Replacing residues in a minibinder for a Bacillota response regulator

The target is a response regulator from a Bacillota bacterium, or possibly one domain of it: MNSTCVVIAEDNFVLRRVVVDYLATFGINCIETETAAETWLALKTSPVDVLVLDLILSSDKLMFSTIERMQKDSGLRDIPIIVTSAYSSDALAVADKEGCLKACFFLQKPYDLSQLRYAIIRAVSSSRKPMAPCVG

The starting minibinder is: NPPGTREYLEELLLRLVRAALRHAEDAQEAFREAKRVARELGMGEEEFMRLLREAIRREGATPEEARAILRSIRRYFRQ

This is the structural model for those sequences.
Amino acid sequence: MNSTCVVIAEDNFVLRRVVVDYLATFGINCIETETAAETWLALKTSPVDVLVLDLILSSDKLMFSTIERMQKDSGLRDIPIIVTSAYSSDALAVADKEGCLKACFFLQKPYDLSQLRYAIIRAVSSSRKPMAPCVG
Amino acid sequence: NPPGTREYLEELLLRLVRAALRHAEDAQEAFREAKRVARELGMGEEEFMRLLREAIRREGATPEEARAILRSIRRYFRQ
């Protein structure tokens, strides 16, 4: 009976909205964010089960600090993160000085919508945190 | 097809649908260009959405995918 609550952090409005509407057809509730600040606020104020994070939300800004901050927060560190990027995981590993991506799931663009849905399902099943309804 | 034609718009809509189904970076650009061209042609929402539905059909989207694309694009066409 519990529905999954997912933050979709993506500033490409077409991609973000298509994802949100697609996941809704499977009973997955989404919170949309476009910036690091919005993402942090959503994580702190809602019972989020999964973060889907475009690594580049603003032109040329990498979101490593958001991931690192979550990993240090006792309330957020157990939330699985699916990192999405047009860059490969190997290329991103060069830029990831703190190694924060090692604890994240990864989905390289382009990907099929079903691949994202299955990644979310996999991420939730690997989590020990109780799922809670997403108020949208 | 030459820019600013209905045929060009149809090509843009196929590109938009493919990008949306594959979560490809160019979805937003394809949509912005399609909207611009539709405006240049004097095309209203109903005709634009009719062409989009045809592009979705041609790309073989599932009912869930089709619904998501239609709902998302209608929202942003109105803006």

All the structures and outcomes described here come from computer predictions, and none from experiments.

The first mutant is H23G. The binder's His23 sits in the loop after helix 1, against the target's Leu15, Lys109 and Tyr111, and hydrogen bonds to Tyr111 through both side chain and backbone. The computed result is essentially unaltered binding, so the starting design stays. Glycine gives up the side-chain contacts but keeps the backbone bond, which suggests that the ring adds little overall.

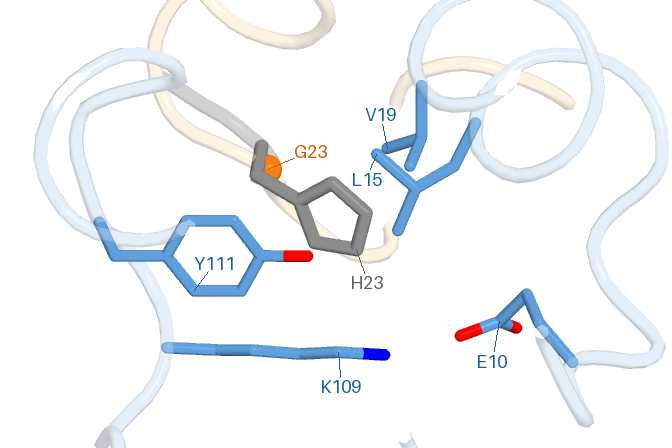
H23G, with the old side chain in gray, the new residue in orange and the target's Glu10, Leu15, Lys109 and Tyr111 in blue. Each close-up shows one of several predicted models, with close polar atoms joined by dashes; a bond that most other predictions lack is treated as absent in the text.

I73H/Y76R changes helix 4, where Ile73 grazes the target's Val14 and Tyr76 lies against its Phe13 and Arg17. This mutant is predicted to bind less strongly than the best design so far and is dropped. It has no reliably modelled position on the target. An arginine might be repelled by Arg17, or histidine might be too polar beside Val14, but the two effects cannot be separated.

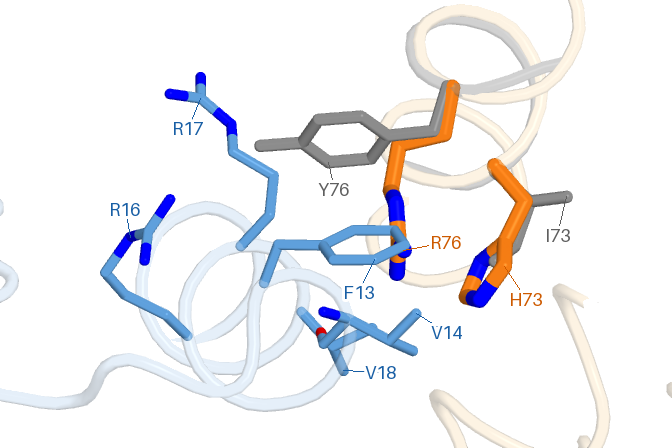
I73H/Y76R laid onto the earlier design's pose, near the target's Phe13, Val14 and Arg17.

R22H falls at the end of helix 1. Arg22 makes a backbone hydrogen bond to the target's Tyr111 and a salt bridge to its Asp112. Adding R22H should make binding tighter, and this becomes the best design so far. His22 keeps the backbone bond and trades the salt bridge for a hydrogen bond to Asp112. A shorter, less flexible side chain may reach that aspartate while giving up less freedom of movement.

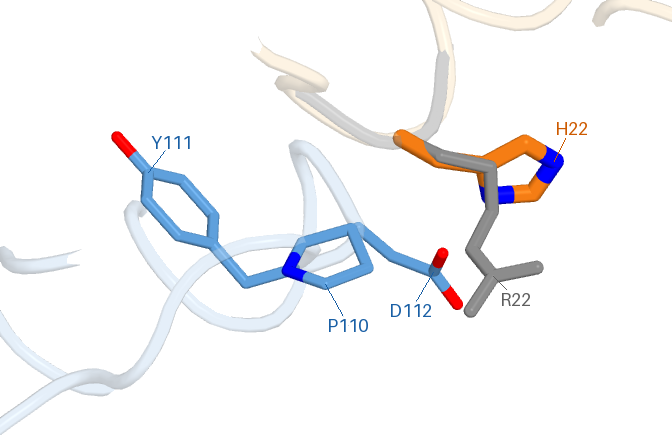
R22H beside the target's Pro110, Tyr111 and Asp112.

H23G comes up again, now next to His22, with His23 still touching the target's Leu15, Lys109 and Tyr111. Where this replacement is made, predicted affinity is roughly preserved, and the design stays as it is. This time Gly23 only brushes those residues and lacks even the backbone bond to Tyr111. The contacts do not explain why that loss costs so little.

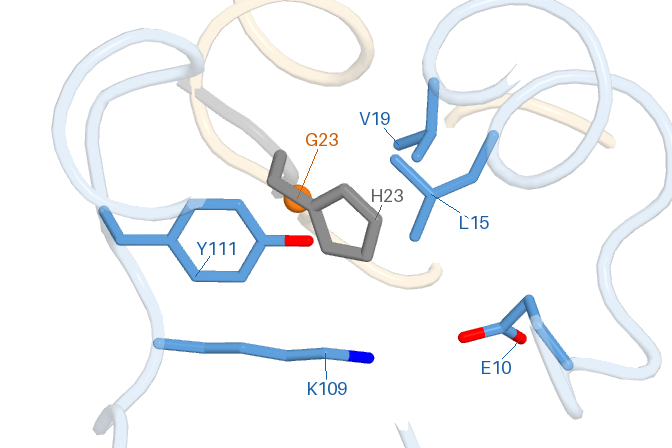
H23G in the His22 design, near the target's Leu15, Lys109 and Tyr111.

H23E puts an acid in place of the same histidine, the one bonded to the target's Tyr111. With H23E, the binder's modelled hold loosens sharply, and the mutant is discarded. No dependable bound arrangement emerges. Since glycine is tolerated, losing the ring is an unlikely cause. More probably, a negative charge sits badly beside the target's Leu15 and near its Asp112, even with Lys109 close by.

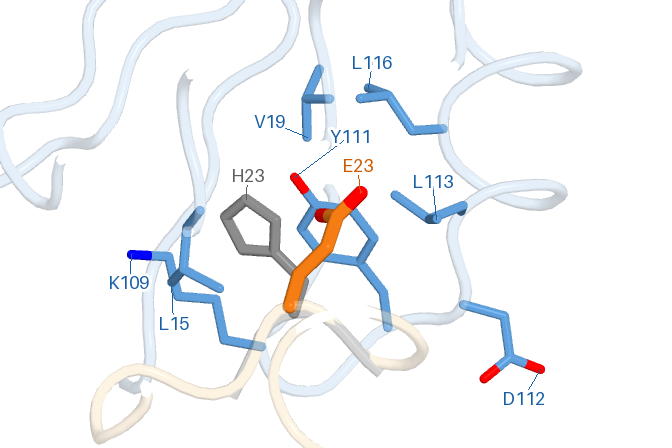
H23E laid onto the earlier design's pose, among the target's Leu15, Lys109, Tyr111 and Asp112.

H22M/E25T replaces His22, the partner of the target's Asp112, along with Glu25 in the binder's loop. Glu25 forms a salt bridge with the target's Lys109 and a backbone hydrogen bond to Asn12, though it also lies near the like-charged Asp54. The calculation gives much weaker binding, so neither replacement is kept. The binder's placement becomes uncertain. Methionine cannot donate a side-chain hydrogen bond and threonine has no charge, so either change, or both, could be responsible.

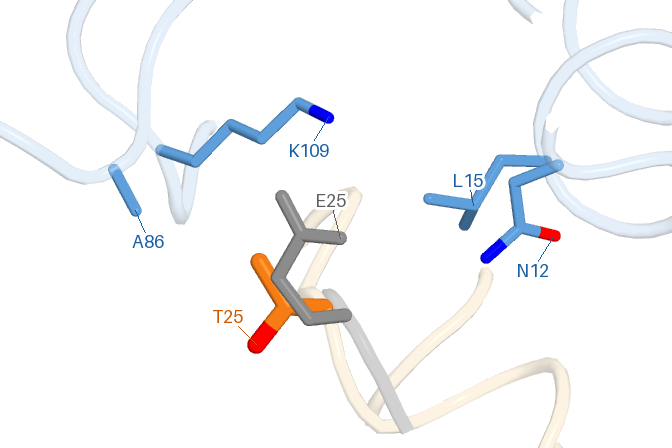
E25T near the target's Asn12, Leu15 and Lys109.

Y76L returns to the helix 4 tyrosine that rests on the target's Phe13 and Arg17. The mutant is predicted to bind more strongly than the best design so far and takes its place. Leu76 keeps Phe13 and touches Val14 instead of Arg17. Elsewhere, the binder's Arg32 gains contact with Phe13, while its Arg75 stops leaning on Arg17. A compact, purely hydrophobic side chain seems to suit the oily Phe13 and Val14 patch better than tyrosine does.

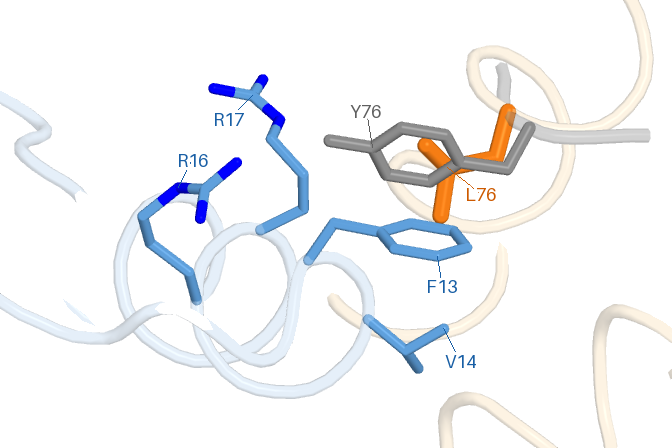
Y76L beside the target's Phe13, Val14 and Arg17.

A20Y enlarges a helix 1 alanine that touches the target's Val18. Adding it should make binding far weaker, and it is left out. The prediction finds no trustworthy way to seat this mutant. The likely reason is crowding: where something as short as alanine already reaches the target, there may be no room for an aromatic ring.

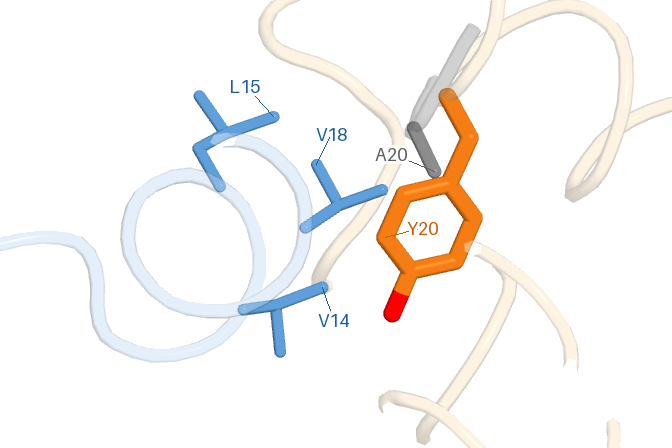
A20Y near the target's Val14, Leu15 and Val18.

R32G/A68G removes two side chains. Arg32, in helix 2, lies against the target's Phe13, and Ala68, in helix 4, against its Asp21 and Tyr22. Where both replacements are made, computed affinity drops steeply, and the pair is rejected. The complex can no longer be modelled with confidence. Glycine takes away contact surface and tends to destabilize helices, which could matter at either site.

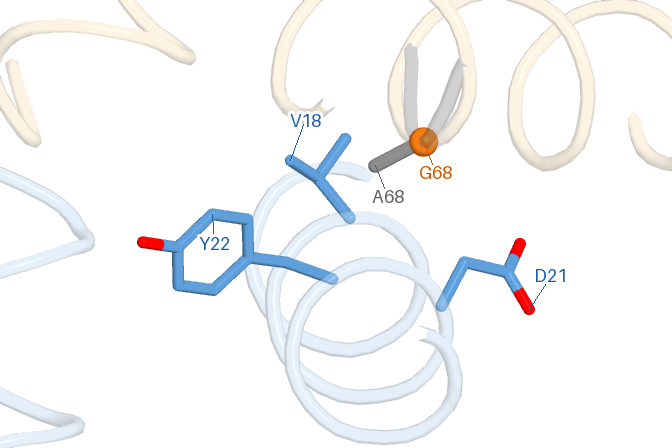
A68G laid onto the earlier design's pose, facing the target's Val18, Asp21 and Tyr22.

L21H alters a helix 1 leucine that, in the current design, only skims the target's Tyr111, Asp112 and Leu113. With L21H, the predicted hold becomes much looser, so leucine stays. The mutant has no clear bound position, and such light contacts do not account for so large a loss. Leu21 may support the binder's own fold in a way that a polar ring cannot.

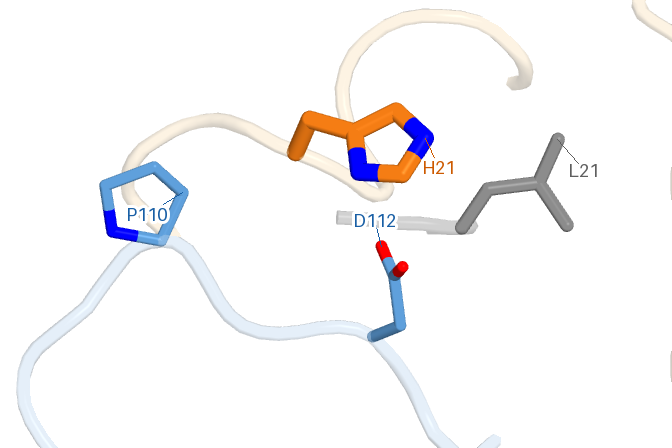
L21H laid onto the earlier design's pose, near the target's Pro110 and Asp112.

A68R puts a long, charged side chain where the binder's Ala68 meets the target's Asp21 and Tyr22. The computed outcome is far weaker binding, and the replacement is set aside. No convincing complex is found. Although arginine could in principle pair with Asp21, the helices probably lie too close here to admit it.

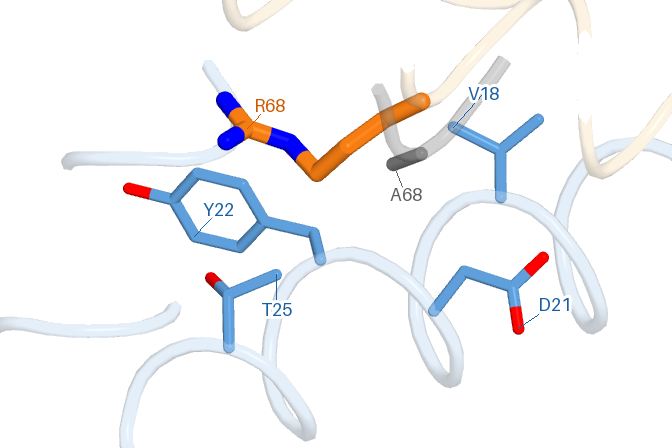
A68R beside the target's Val18, Asp21, Tyr22 and Thr25.

L21N/F31V changes the lightly touching Leu21 together with Phe31, which reaches from helix 2 onto the target's Phe13 and Val14. This mutant is expected to bind much less strongly than the best design so far and goes no further. How it would sit on the target is unresolved. Valine would cover less of the hydrophobic patch, but a polar residue at 21 has already fared badly alone, so the loss cannot be pinned on F31V.

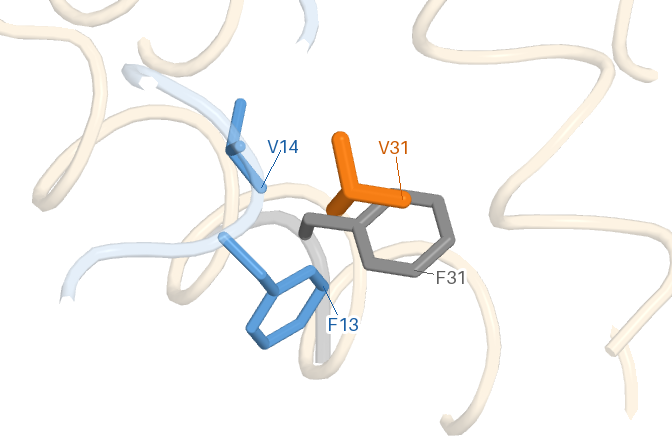
F31V laid onto the earlier design's pose, next to the target's Phe13 and Val14.

A20V revisits the binder's alanine against the target's Val18. Adding A20V should tighten binding, and it joins R22H and Y76L in the best design so far. Val20 touches the same Val18 and gains no new partner. Taken with the tyrosine result, this suggests a small hydrophobic gap that valine fills more snugly than alanine and that a large ring overfills.

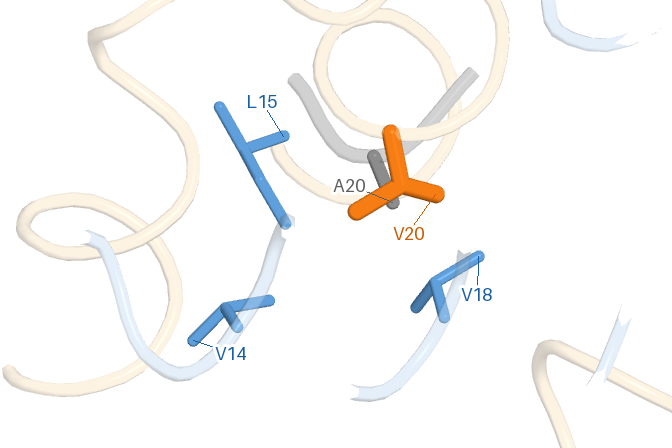
A20V near the target's Val14, Leu15 and Val18.

E64G strips the side chain from a helix 4 glutamate lying against the target's Tyr22 and Phe26. Where E64G is made, predicted affinity slips, and Glu64 is retained. Gly64 loses Phe26 and hardly reaches Tyr22. Glutamate's carbon stem probably supplies useful contact with these rings, and glycine may also weaken the helix.

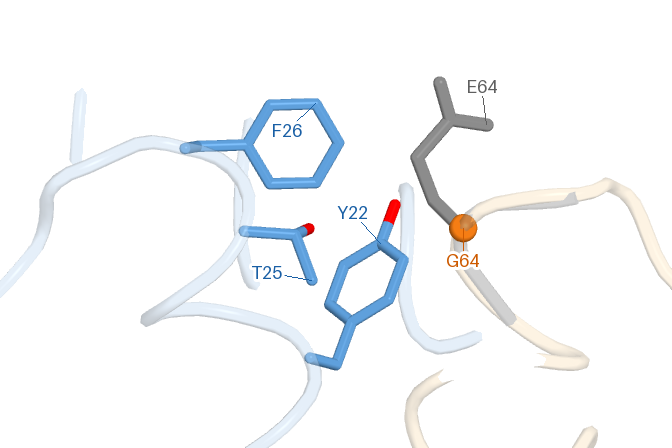
E64G beside the target's Tyr22, Thr25 and Phe26.

E25L replaces the loop glutamate that pairs with the target's Lys109 and bonds through its backbone to Asn12. With E25L, the modelled hold loosens greatly, and the mutant is dropped. Its binding arrangement is too uncertain to read. Leucine has similar bulk but no charge, so the lost salt bridge is the likeliest cause, which would also fit the earlier result for H22M/E25T.

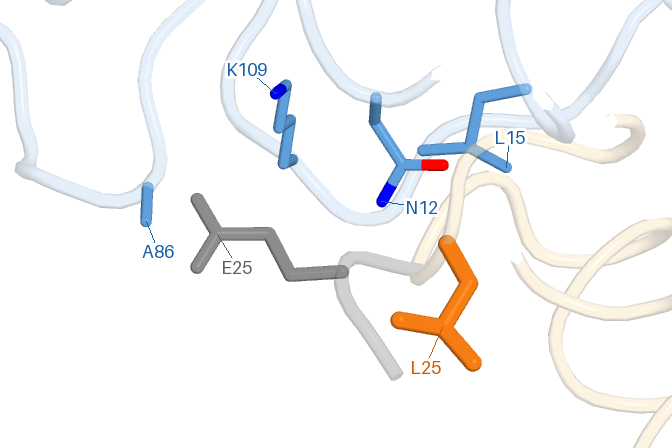
E25L laid onto the earlier design's pose, near the target's Asn12, Leu15 and Lys109.

H23G/A24M changes two neighbors in the binder's loop. His23 at this stage touches the target's Leu15, Lys109 and Tyr111 and hydrogen bonds to Glu10 and Tyr111, while Ala24 just grazes Leu15. The computed result is tighter binding, and both replacements are carried forward. Gly23 makes a backbone hydrogen bond to Lys109, and Met24 settles against Pro110. The binder's His22 also gains contact with Pro110 and a further bond to the Tyr111 backbone, while its Ala27 loses Leu15 and its Ser72 loses a backbone bond to Asp21. Because H23G alone makes little difference in earlier designs, methionine may drive the gain, but it is never tried alone and could need the flexible glycine beside it.

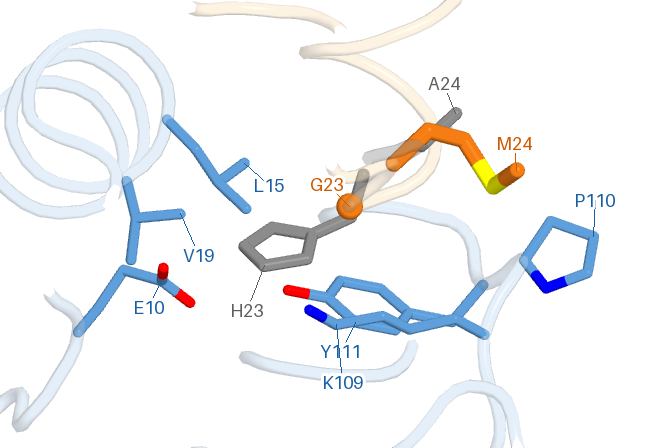
H23G/A24M among the target's Glu10, Leu15, Lys109, Pro110 and Tyr111.

The best design overall carries A20V/R22H/H23G/A24M/Y76L. It has a confidently modelled interface and is predicted to bind far better than the start. Its sequence is: NPPGTREYLEELLLRLVRAVLHGMEDAQEAFREAKRVARELGMGEEEFMRLLREAIRREGATPEEARAILRSIRRLFRQ

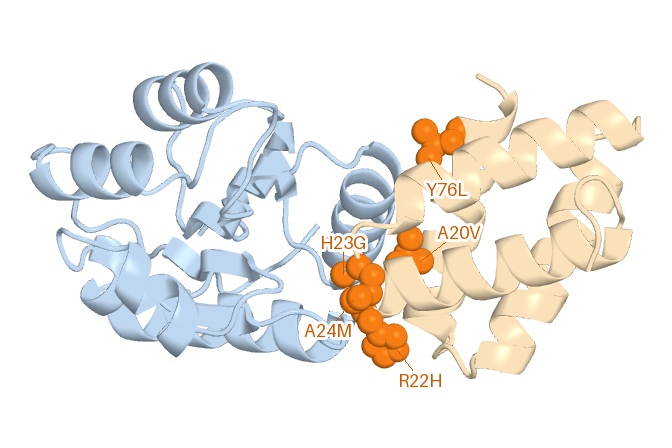
The whole final complex, with the target in pale blue, the binder in pale orange and the side chains that differ from the start as orange spheres.

Against the target's Phe13, Val14 and Val18, the predictions favor hydrophobic side chains of the right size: valine at binder position 20 and leucine at 76, alongside the original Phe31. Farther along that target helix, they favor keeping a small alanine at 68, facing Asp21 and Tyr22, and a side chain at 64 long enough to reach Phe26.

Along the target's stretch from Lys109 to Asp112, the favored partners are histidine at binder position 22 for Asp112, glutamate at 25 for Lys109, and glycine at 23 together with methionine at 24 for Lys109 and Pro110. Leu21 is best kept despite its modest contacts. The predictions argue against bulky residues at 20 or 68, a polar residue at 21, an acid at 23, removing the charge at 25, and glycine at 64.